# Side-chain changes in a nanobody against a core-binding domain

The surface covered by the starting nanobody (VHH) was formed by two helical stretches of the target, a core-binding (CB) domain-containing protein from Actinomycetes. It mixed aromatic and small nonpolar side chains with charged ones. All structures and binding outcomes described here were predicted by computer, and none was measured.

Target sequence: MTYLATILQSFFTDYVHTQRSLSANTIASYRDTWRIFIKHLTTLNRVCADELRLDHLDRATVTGFLAYLRDVRANTAATRNHRLTAIRSLLAYALPDHPEYAETIRQILSIRPSKTATPTLAYLSEEGTDAGLGDI

Starting nanobody: QVQLVESGGGLVQAGGTLKLSCAASGSISSFVLVAWYRQAPGKQRELVASIDYLDDTNYADSVKGRFTISKDNAENTLYLRMNSLKPEDTAVYYCKATLILGDVKYDYWGQGTQVTVSS

A model of the two together, with the target as the first chain:
Amino acid sequence: MTYLATILQSFFTDYVHTQRSLSANTIASYRDTWRIFIKHLTTLNRVCADELRLDHLDRATVTGFLAYLRDVRANTAATRNHRLTAIRSLLAYALPDHPEYAETIRQILSIRPSKTATPTLAYLSEEGTDAGLGDI
Amino acid sequence: QVQLVESGGGLVQAGGTLKLSCAASGSISSFVLVAWYRQAPGKQRELVASIDYLDDTNYADSVKGRFTISKDNAENTLYLRMNSLKPEDTAVYYCKATLILGDVKYDYWGQGTQVTVSS
């Protein structure tokens, strides 16, 4: 049984720097998202962060987090979509080594991004308009 | 139905301290956000402080450093400790609780408690 903390450590120390060449700002945003999402998971499951596992995630947990971001944190649709991408990116990273969670990951990937304020032409928006994932 | 009952208001001299309480009829841990608002005569109701279910707090600039919001999940009670009170803090103070079910937000309000700060 692999703990979520181990996956997070590998994701942030290896994957985002070496395999994806993400910007420093994107990496920082992903860390902030996961910091908040870890608090969400620990609160819901009444466990410490080092006890979290991948099976603590499901569609309902992620949609509840997105509702909290919308209604309590007052995050914009663009910000909420970016935070969803941070969650999806880790899950996509974890999938090859954890195929037993493929259905859970598929359910989370079925969460549609929120509609943004500029729908007509998405010029060179590489992060906040990952609409292709919302169609899977 | 959720019921919220505020207490602890009253008359206090400038520079004084008060502690407001808000008792909830249900489990306070079920709310995604609990907050204190205030309304002075002739003004709109304004946020004073909030604390969410992840313990993230927010304060109005006018009260930062003087007021402290806290909650006690075991006692189902929200608190506001008000230090260094000023006459401009005079208002009716309201407790608010927010519940999210699915995609729908529900807000519940108490009836308020009067705080009067004399100079």

Residues are numbered sequentially along each chain, not by an antibody convention. Initially, the binder's CDR2 loop lay against target Lys39, His40, Thr43, Tyr68 and Val72. CDR1 also touched Val72, while CDR3 met Ala67, Arg70 and Asp71. Each candidate made one change to the best design so far.

## 1. L54Y

Binder Leu54, in CDR2, packed against target Lys39, His40, Thr43 and Tyr68, and its backbone hydrogen-bonded to Lys39. The tyrosine candidate was predicted to bind less strongly than the starting design. It had no reliable pose, so its contacts were unknown, but a rigid ring may have been too large for leucine's place.

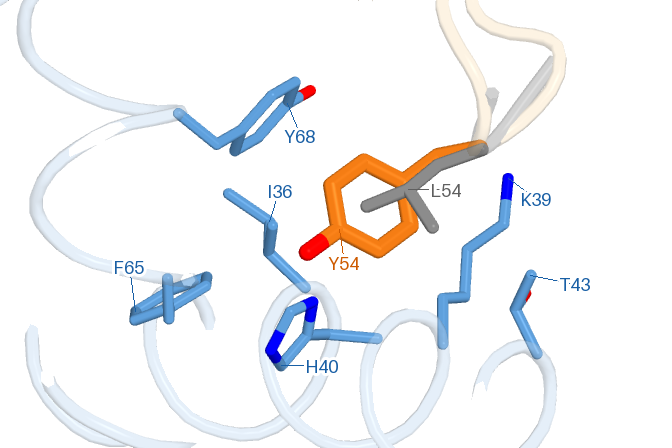
L54Y beside target Lys39, His40, Thr43 and Tyr68, with the old side chain gray, the new one orange and target residues blue. Each close-up shows one of several predicted models, with close polar atoms joined by dashes; the discussion ignores those that don't recur across predictions.

## 2. D103E

In CDR3, binder Asp103 formed a salt bridge and a backbone hydrogen bond with target Arg70. Predicted affinity after lengthening it to glutamate turned out essentially unchanged, and aspartate was kept. Glu103 made no persistent contact with the target, suggesting that the salt bridge itself was dispensable.

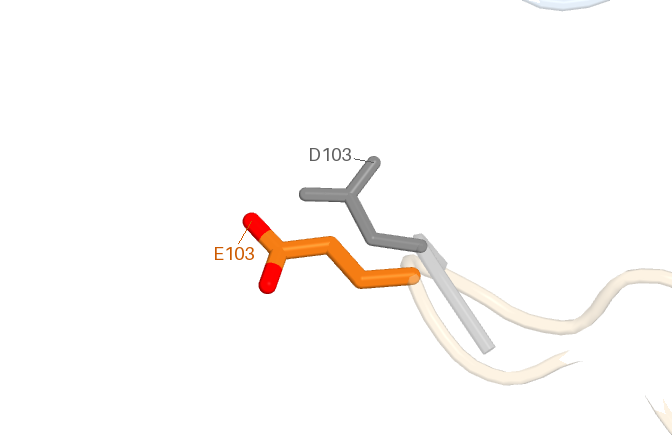
Close-up of D103E, with no target residue near enough to be drawn.

## 3. D103Q

The same aspartate, still paired with target Arg70, was replaced by glutamine. In terms of predicted binding, this was a step backward, and no dependable pose emerged. Since the similarly sized glutamate had been tolerated, negative charge may have mattered here even without a fixed partner.

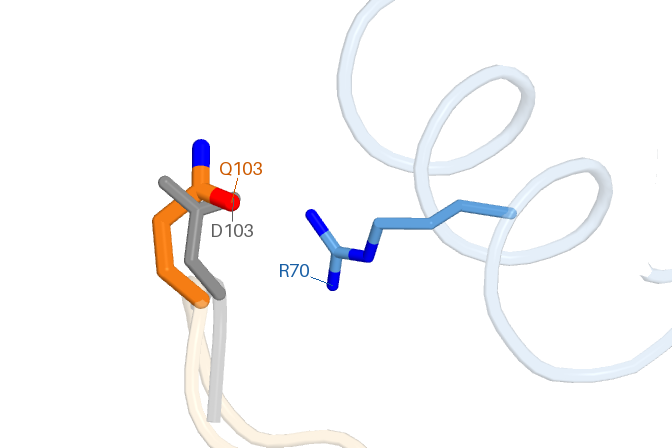
D103Q shown with target Arg70.

## 4. Y53K

Binder Tyr53, in CDR2, hydrogen-bonded to target His40 and rested against both His40 and Tyr68. With lysine in its place, the modelled interaction suffered. The candidate's placement was uncertain, but a flexible, charged chain was plausibly a poor substitute for a flat ring against these two aromatic residues.

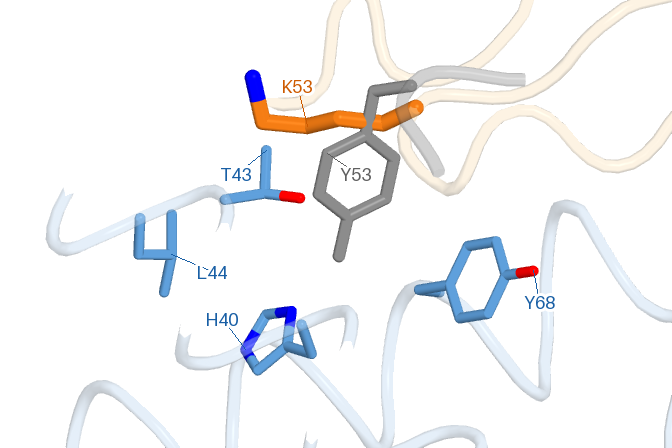
Y53K among target His40, Thr43, Leu44 and Tyr68.

## 5. G102F

Binder Gly102, in CDR3, only grazed target Ala67. Introducing phenylalanine appeared highly unfavorable to predicted binding and left no trustworthy pose. The loop may have lacked room for the ring, or needed a backbone conformation that glycine adopts more easily.

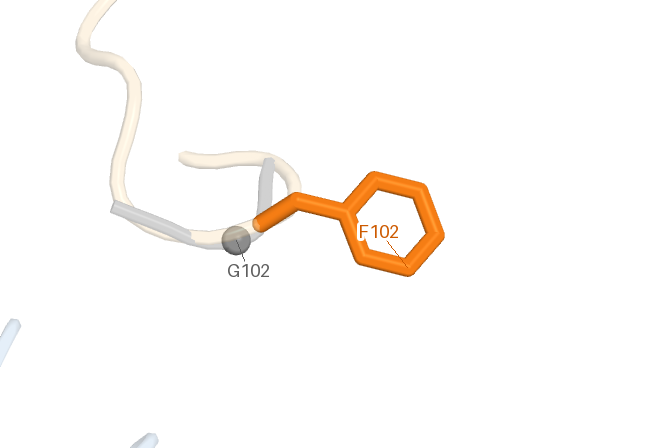
Close-up of G102F, with no target residue in drawing range.

## 6. G102V

The same glycine, at the edge of target Ala67, was changed to valine. This candidate was predicted to bind less strongly than the best design so far, and it too could not be placed reliably. The loss was smaller than with phenylalanine, consistent with a position that disliked added bulk.

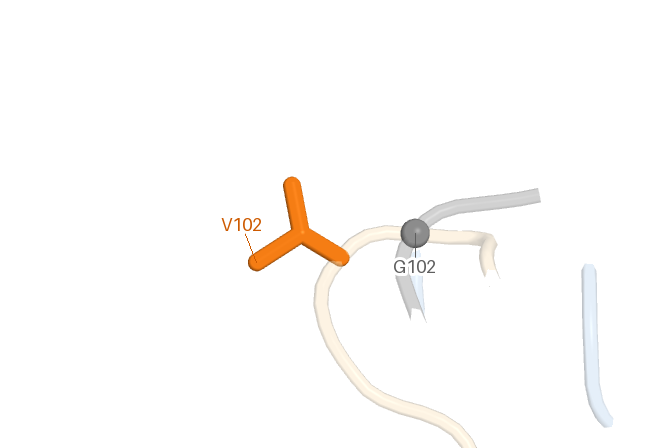
Close-up of G102V, without any neighboring target residue drawn.

## 7. Y53H

Histidine replaced binder Tyr53, whose ring lay against target His40 and Tyr68 and which hydrogen-bonded to the former. Computed affinity turned out higher, and the change was carried forward.

His53 preserved those contacts and added packing against target Thr43. Unlike lysine, it remained aromatic, and its smaller ring probably fitted more closely. Elsewhere, binder Ser27 gained a hydrogen bond to target Arg46, binder Ile100 reached target Tyr68, and binder Asp103 lost its salt bridge to Arg70. Part of the benefit may therefore have come from a shift across the interface.

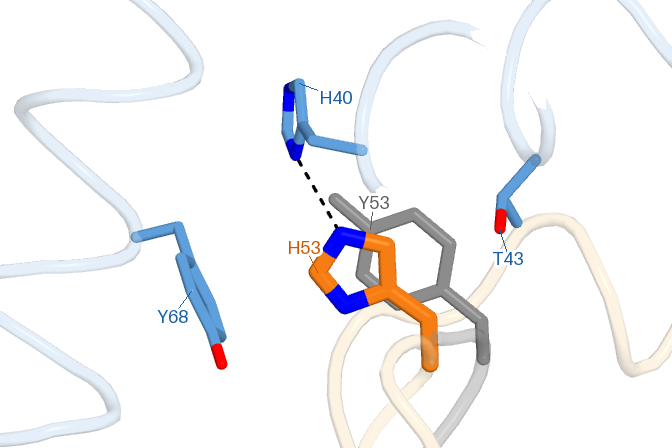
Y53H next to target His40, Thr43 and Tyr68.

## 8. D52R

Binder Asp52, in CDR2, packed against target Tyr68 and hydrogen-bonded to it. For predicted binding, arginine was a large step backward from the best design so far. No credible pose was obtained. The change replaced a short hydrogen-bond acceptor with a long, positive side chain, which nearby target Arg73 may have repelled.

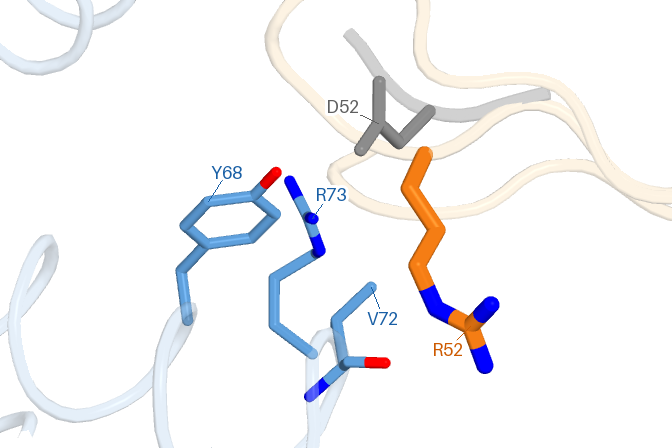
D52R with target Tyr68, Val72 and Arg73.

## 9. T98I

Binder Thr98, in CDR3, had no lasting contact with the target and was changed to isoleucine. The modelled interaction benefited, making this the best design so far. Ile98 had no lasting target contact either, so the contacts did not explain the gain.

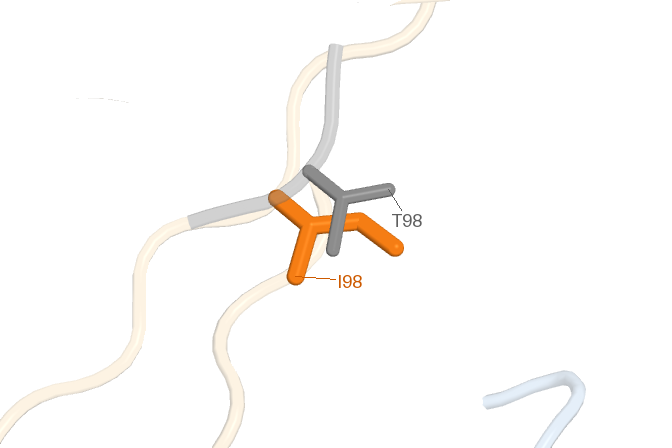
Close-up of T98I, with no target residue close enough to appear.

## 10. I100V

Binder Ile100, in CDR3, nestled against target Gly64, Ala67 and Tyr68. Shortening it to valine proved strongly unfavorable to predicted binding, and the pose became unreliable. Valine lacks just one methylene group, so isoleucine's full reach was probably needed to fill the space over the helix's small glycine and alanine.

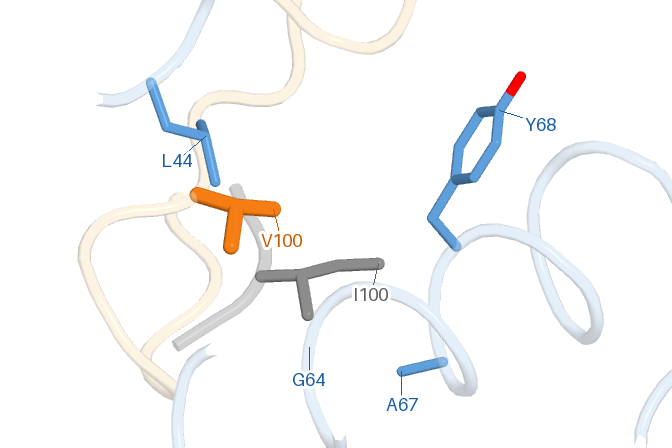
I100V facing target Leu44, Gly64, Ala67 and Tyr68.

## 11. G102T

By this stage, binder Gly102 formed a backbone-to-backbone hydrogen bond with target Gly64. The threonine candidate was expected to bind less strongly than the best design so far. Yet Thr102 kept that bond and added packing against target Ala60 and Thr63. Its branched side chain, like valine's, may have strained the loop by more than the new contacts repaid.

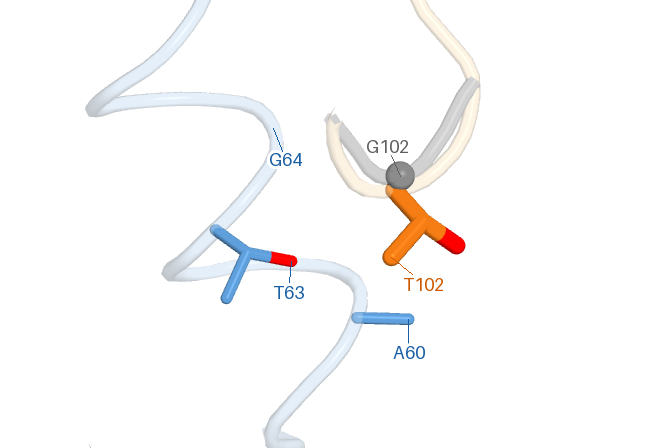
G102T alongside target Ala60, Thr63 and Gly64.

## 12. G102P

Proline was then substituted for binder Gly102, the backbone partner of target Gly64. Predicted affinity turned out far lower, with no well-defined pose. Proline restricts the backbone and has no amide hydrogen to donate, and either property could have disrupted the pairing.

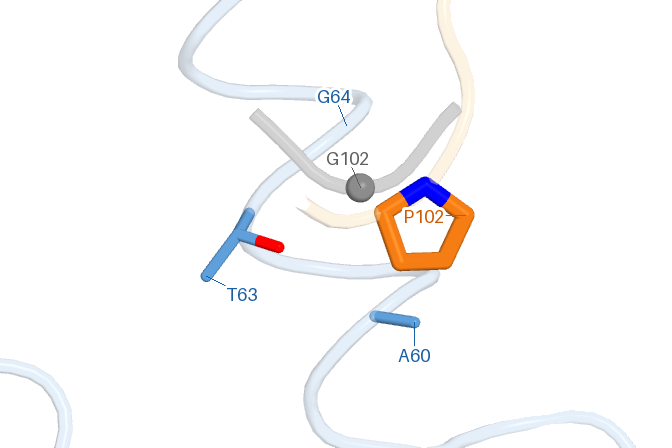
G102P near target Ala60, Thr63 and Gly64.

## 13. D103V

Binder Asp103, now only brushing target Thr63, Ala67 and Arg70, was changed to valine. In terms of computed binding, this was a major setback, and the candidate could not be positioned with confidence. Such light contacts did not explain the loss. As with glutamine, removing the charge may have contributed, perhaps compounded by valine's branching within the loop.

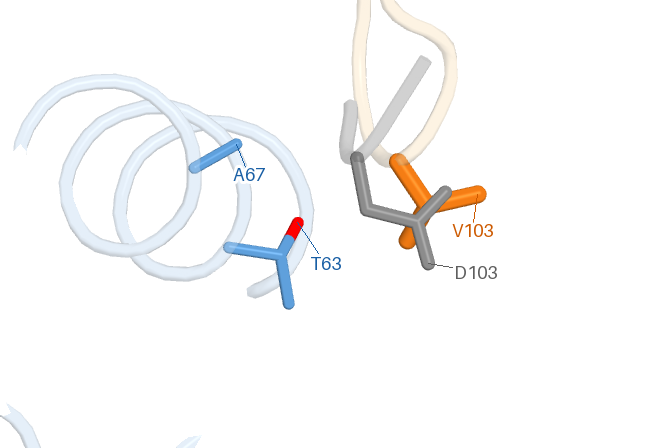
D103V beside target Thr63 and Ala67.

## 14. K105R

Binder Lys105, in CDR3, packed against target Asp71 and was replaced by arginine. The predicted interaction benefited, and the change was retained.

Arg105 formed a salt bridge with Asp71 and a hydrogen bond to the backbone of target Asp135. Its broad guanidinium group, rich in hydrogen-bond donors, probably let it serve both partners. The target's C-terminal segment also made other new contacts: binder Leu33 packed on Ile136, framework Tyr37 hydrogen-bonded to the Ile136 backbone, and framework Leu47 packed on Leu133. Meanwhile, binder His53 and Leu54 stopped packing against target His40.

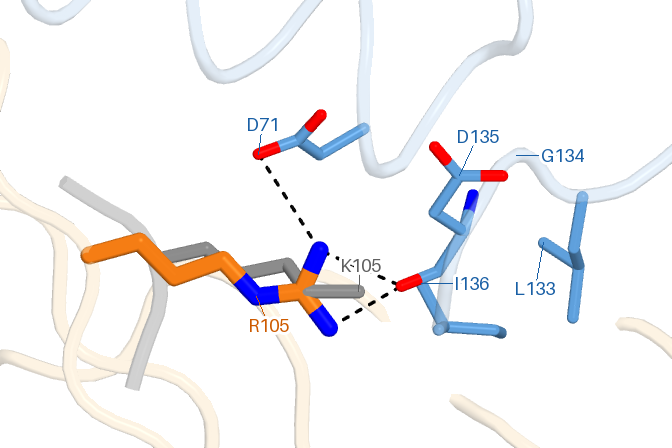
K105R with target Asp71, Leu133, Gly134, Asp135 and Ile136.

## 15. L54W

Binder Leu54, which still packed on target Lys39 and Tyr68 and hydrogen-bonded to Lys39 through its backbone, was changed to tryptophan. This appeared very unfavorable to predicted binding and gave no reliable pose. Together with the tyrosine result, it suggested that large aromatic side chains did not fit here.

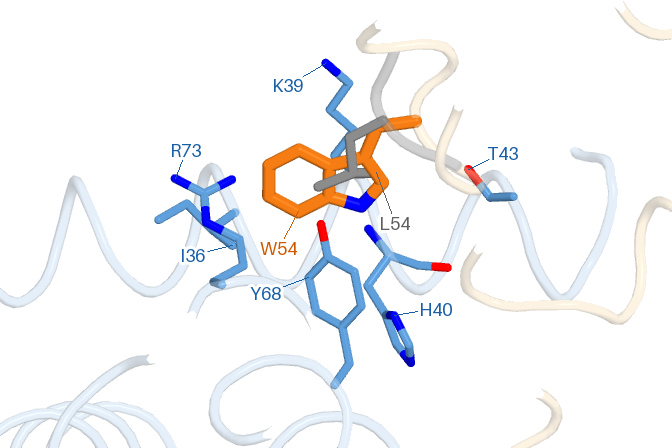
L54W among target Ile36, Lys39, His40, Thr43, Tyr68 and Arg73.

## The resulting design and the target's preferences

The best design overall combined Y53H, T98I and K105R. It was predicted to bind far better than the starting nanobody, and its interface was modelled with confidence.

Final nanobody: QVQLVESGGGLVQAGGTLKLSCAASGSISSFVLVAWYRQAPGKQRELVASIDHLDDTNYADSVKGRFTISKDNAENTLYLRMNSLKPEDTAVYYCKAILILGDVRYDYWGQGTQVTVSS

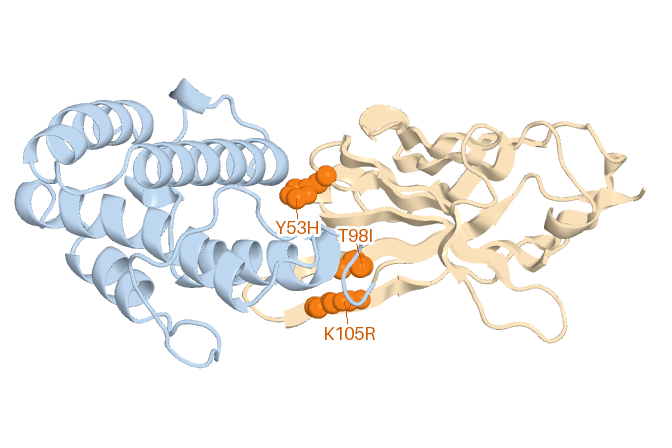
The whole final complex, with the target pale blue, the binder pale orange and side chains that differ from the start as orange spheres.

The predictions favored a close fit around target Tyr68, which binder positions 52, 53, 54 and 100 all touched. Position 52 suited aspartate, which hydrogen-bonded to Tyr68 and, in the final complex, joined binder Asp56 in pairing with target Arg73. Position 53 preferred a compact, polar ring that could bond to target His40. Leucine at 54 and isoleucine at 100 supplied nonpolar packing of the apparent size needed.

Further along CDR3, the predictions favored glycine at 102 against the target's Gly64 backbone, an acidic residue at 103, and arginine at 105 between target Asp71 and Asp135. Isoleucine was preferred at 98 and ultimately packed on target Ile136, although its benefit preceded that contact. Binder Ser27 and Ser29, both bonded to target Arg46, and the framework contacts with the target's C-terminus extended the interface, but those binder positions were never varied.

The changes to avoid, on these predictions, were long positive side chains at binder positions 52 and 53, large rings at 54, shortening at 100, bulky, branched or cyclic replacements for Gly102, and loss of the negative charge at 103.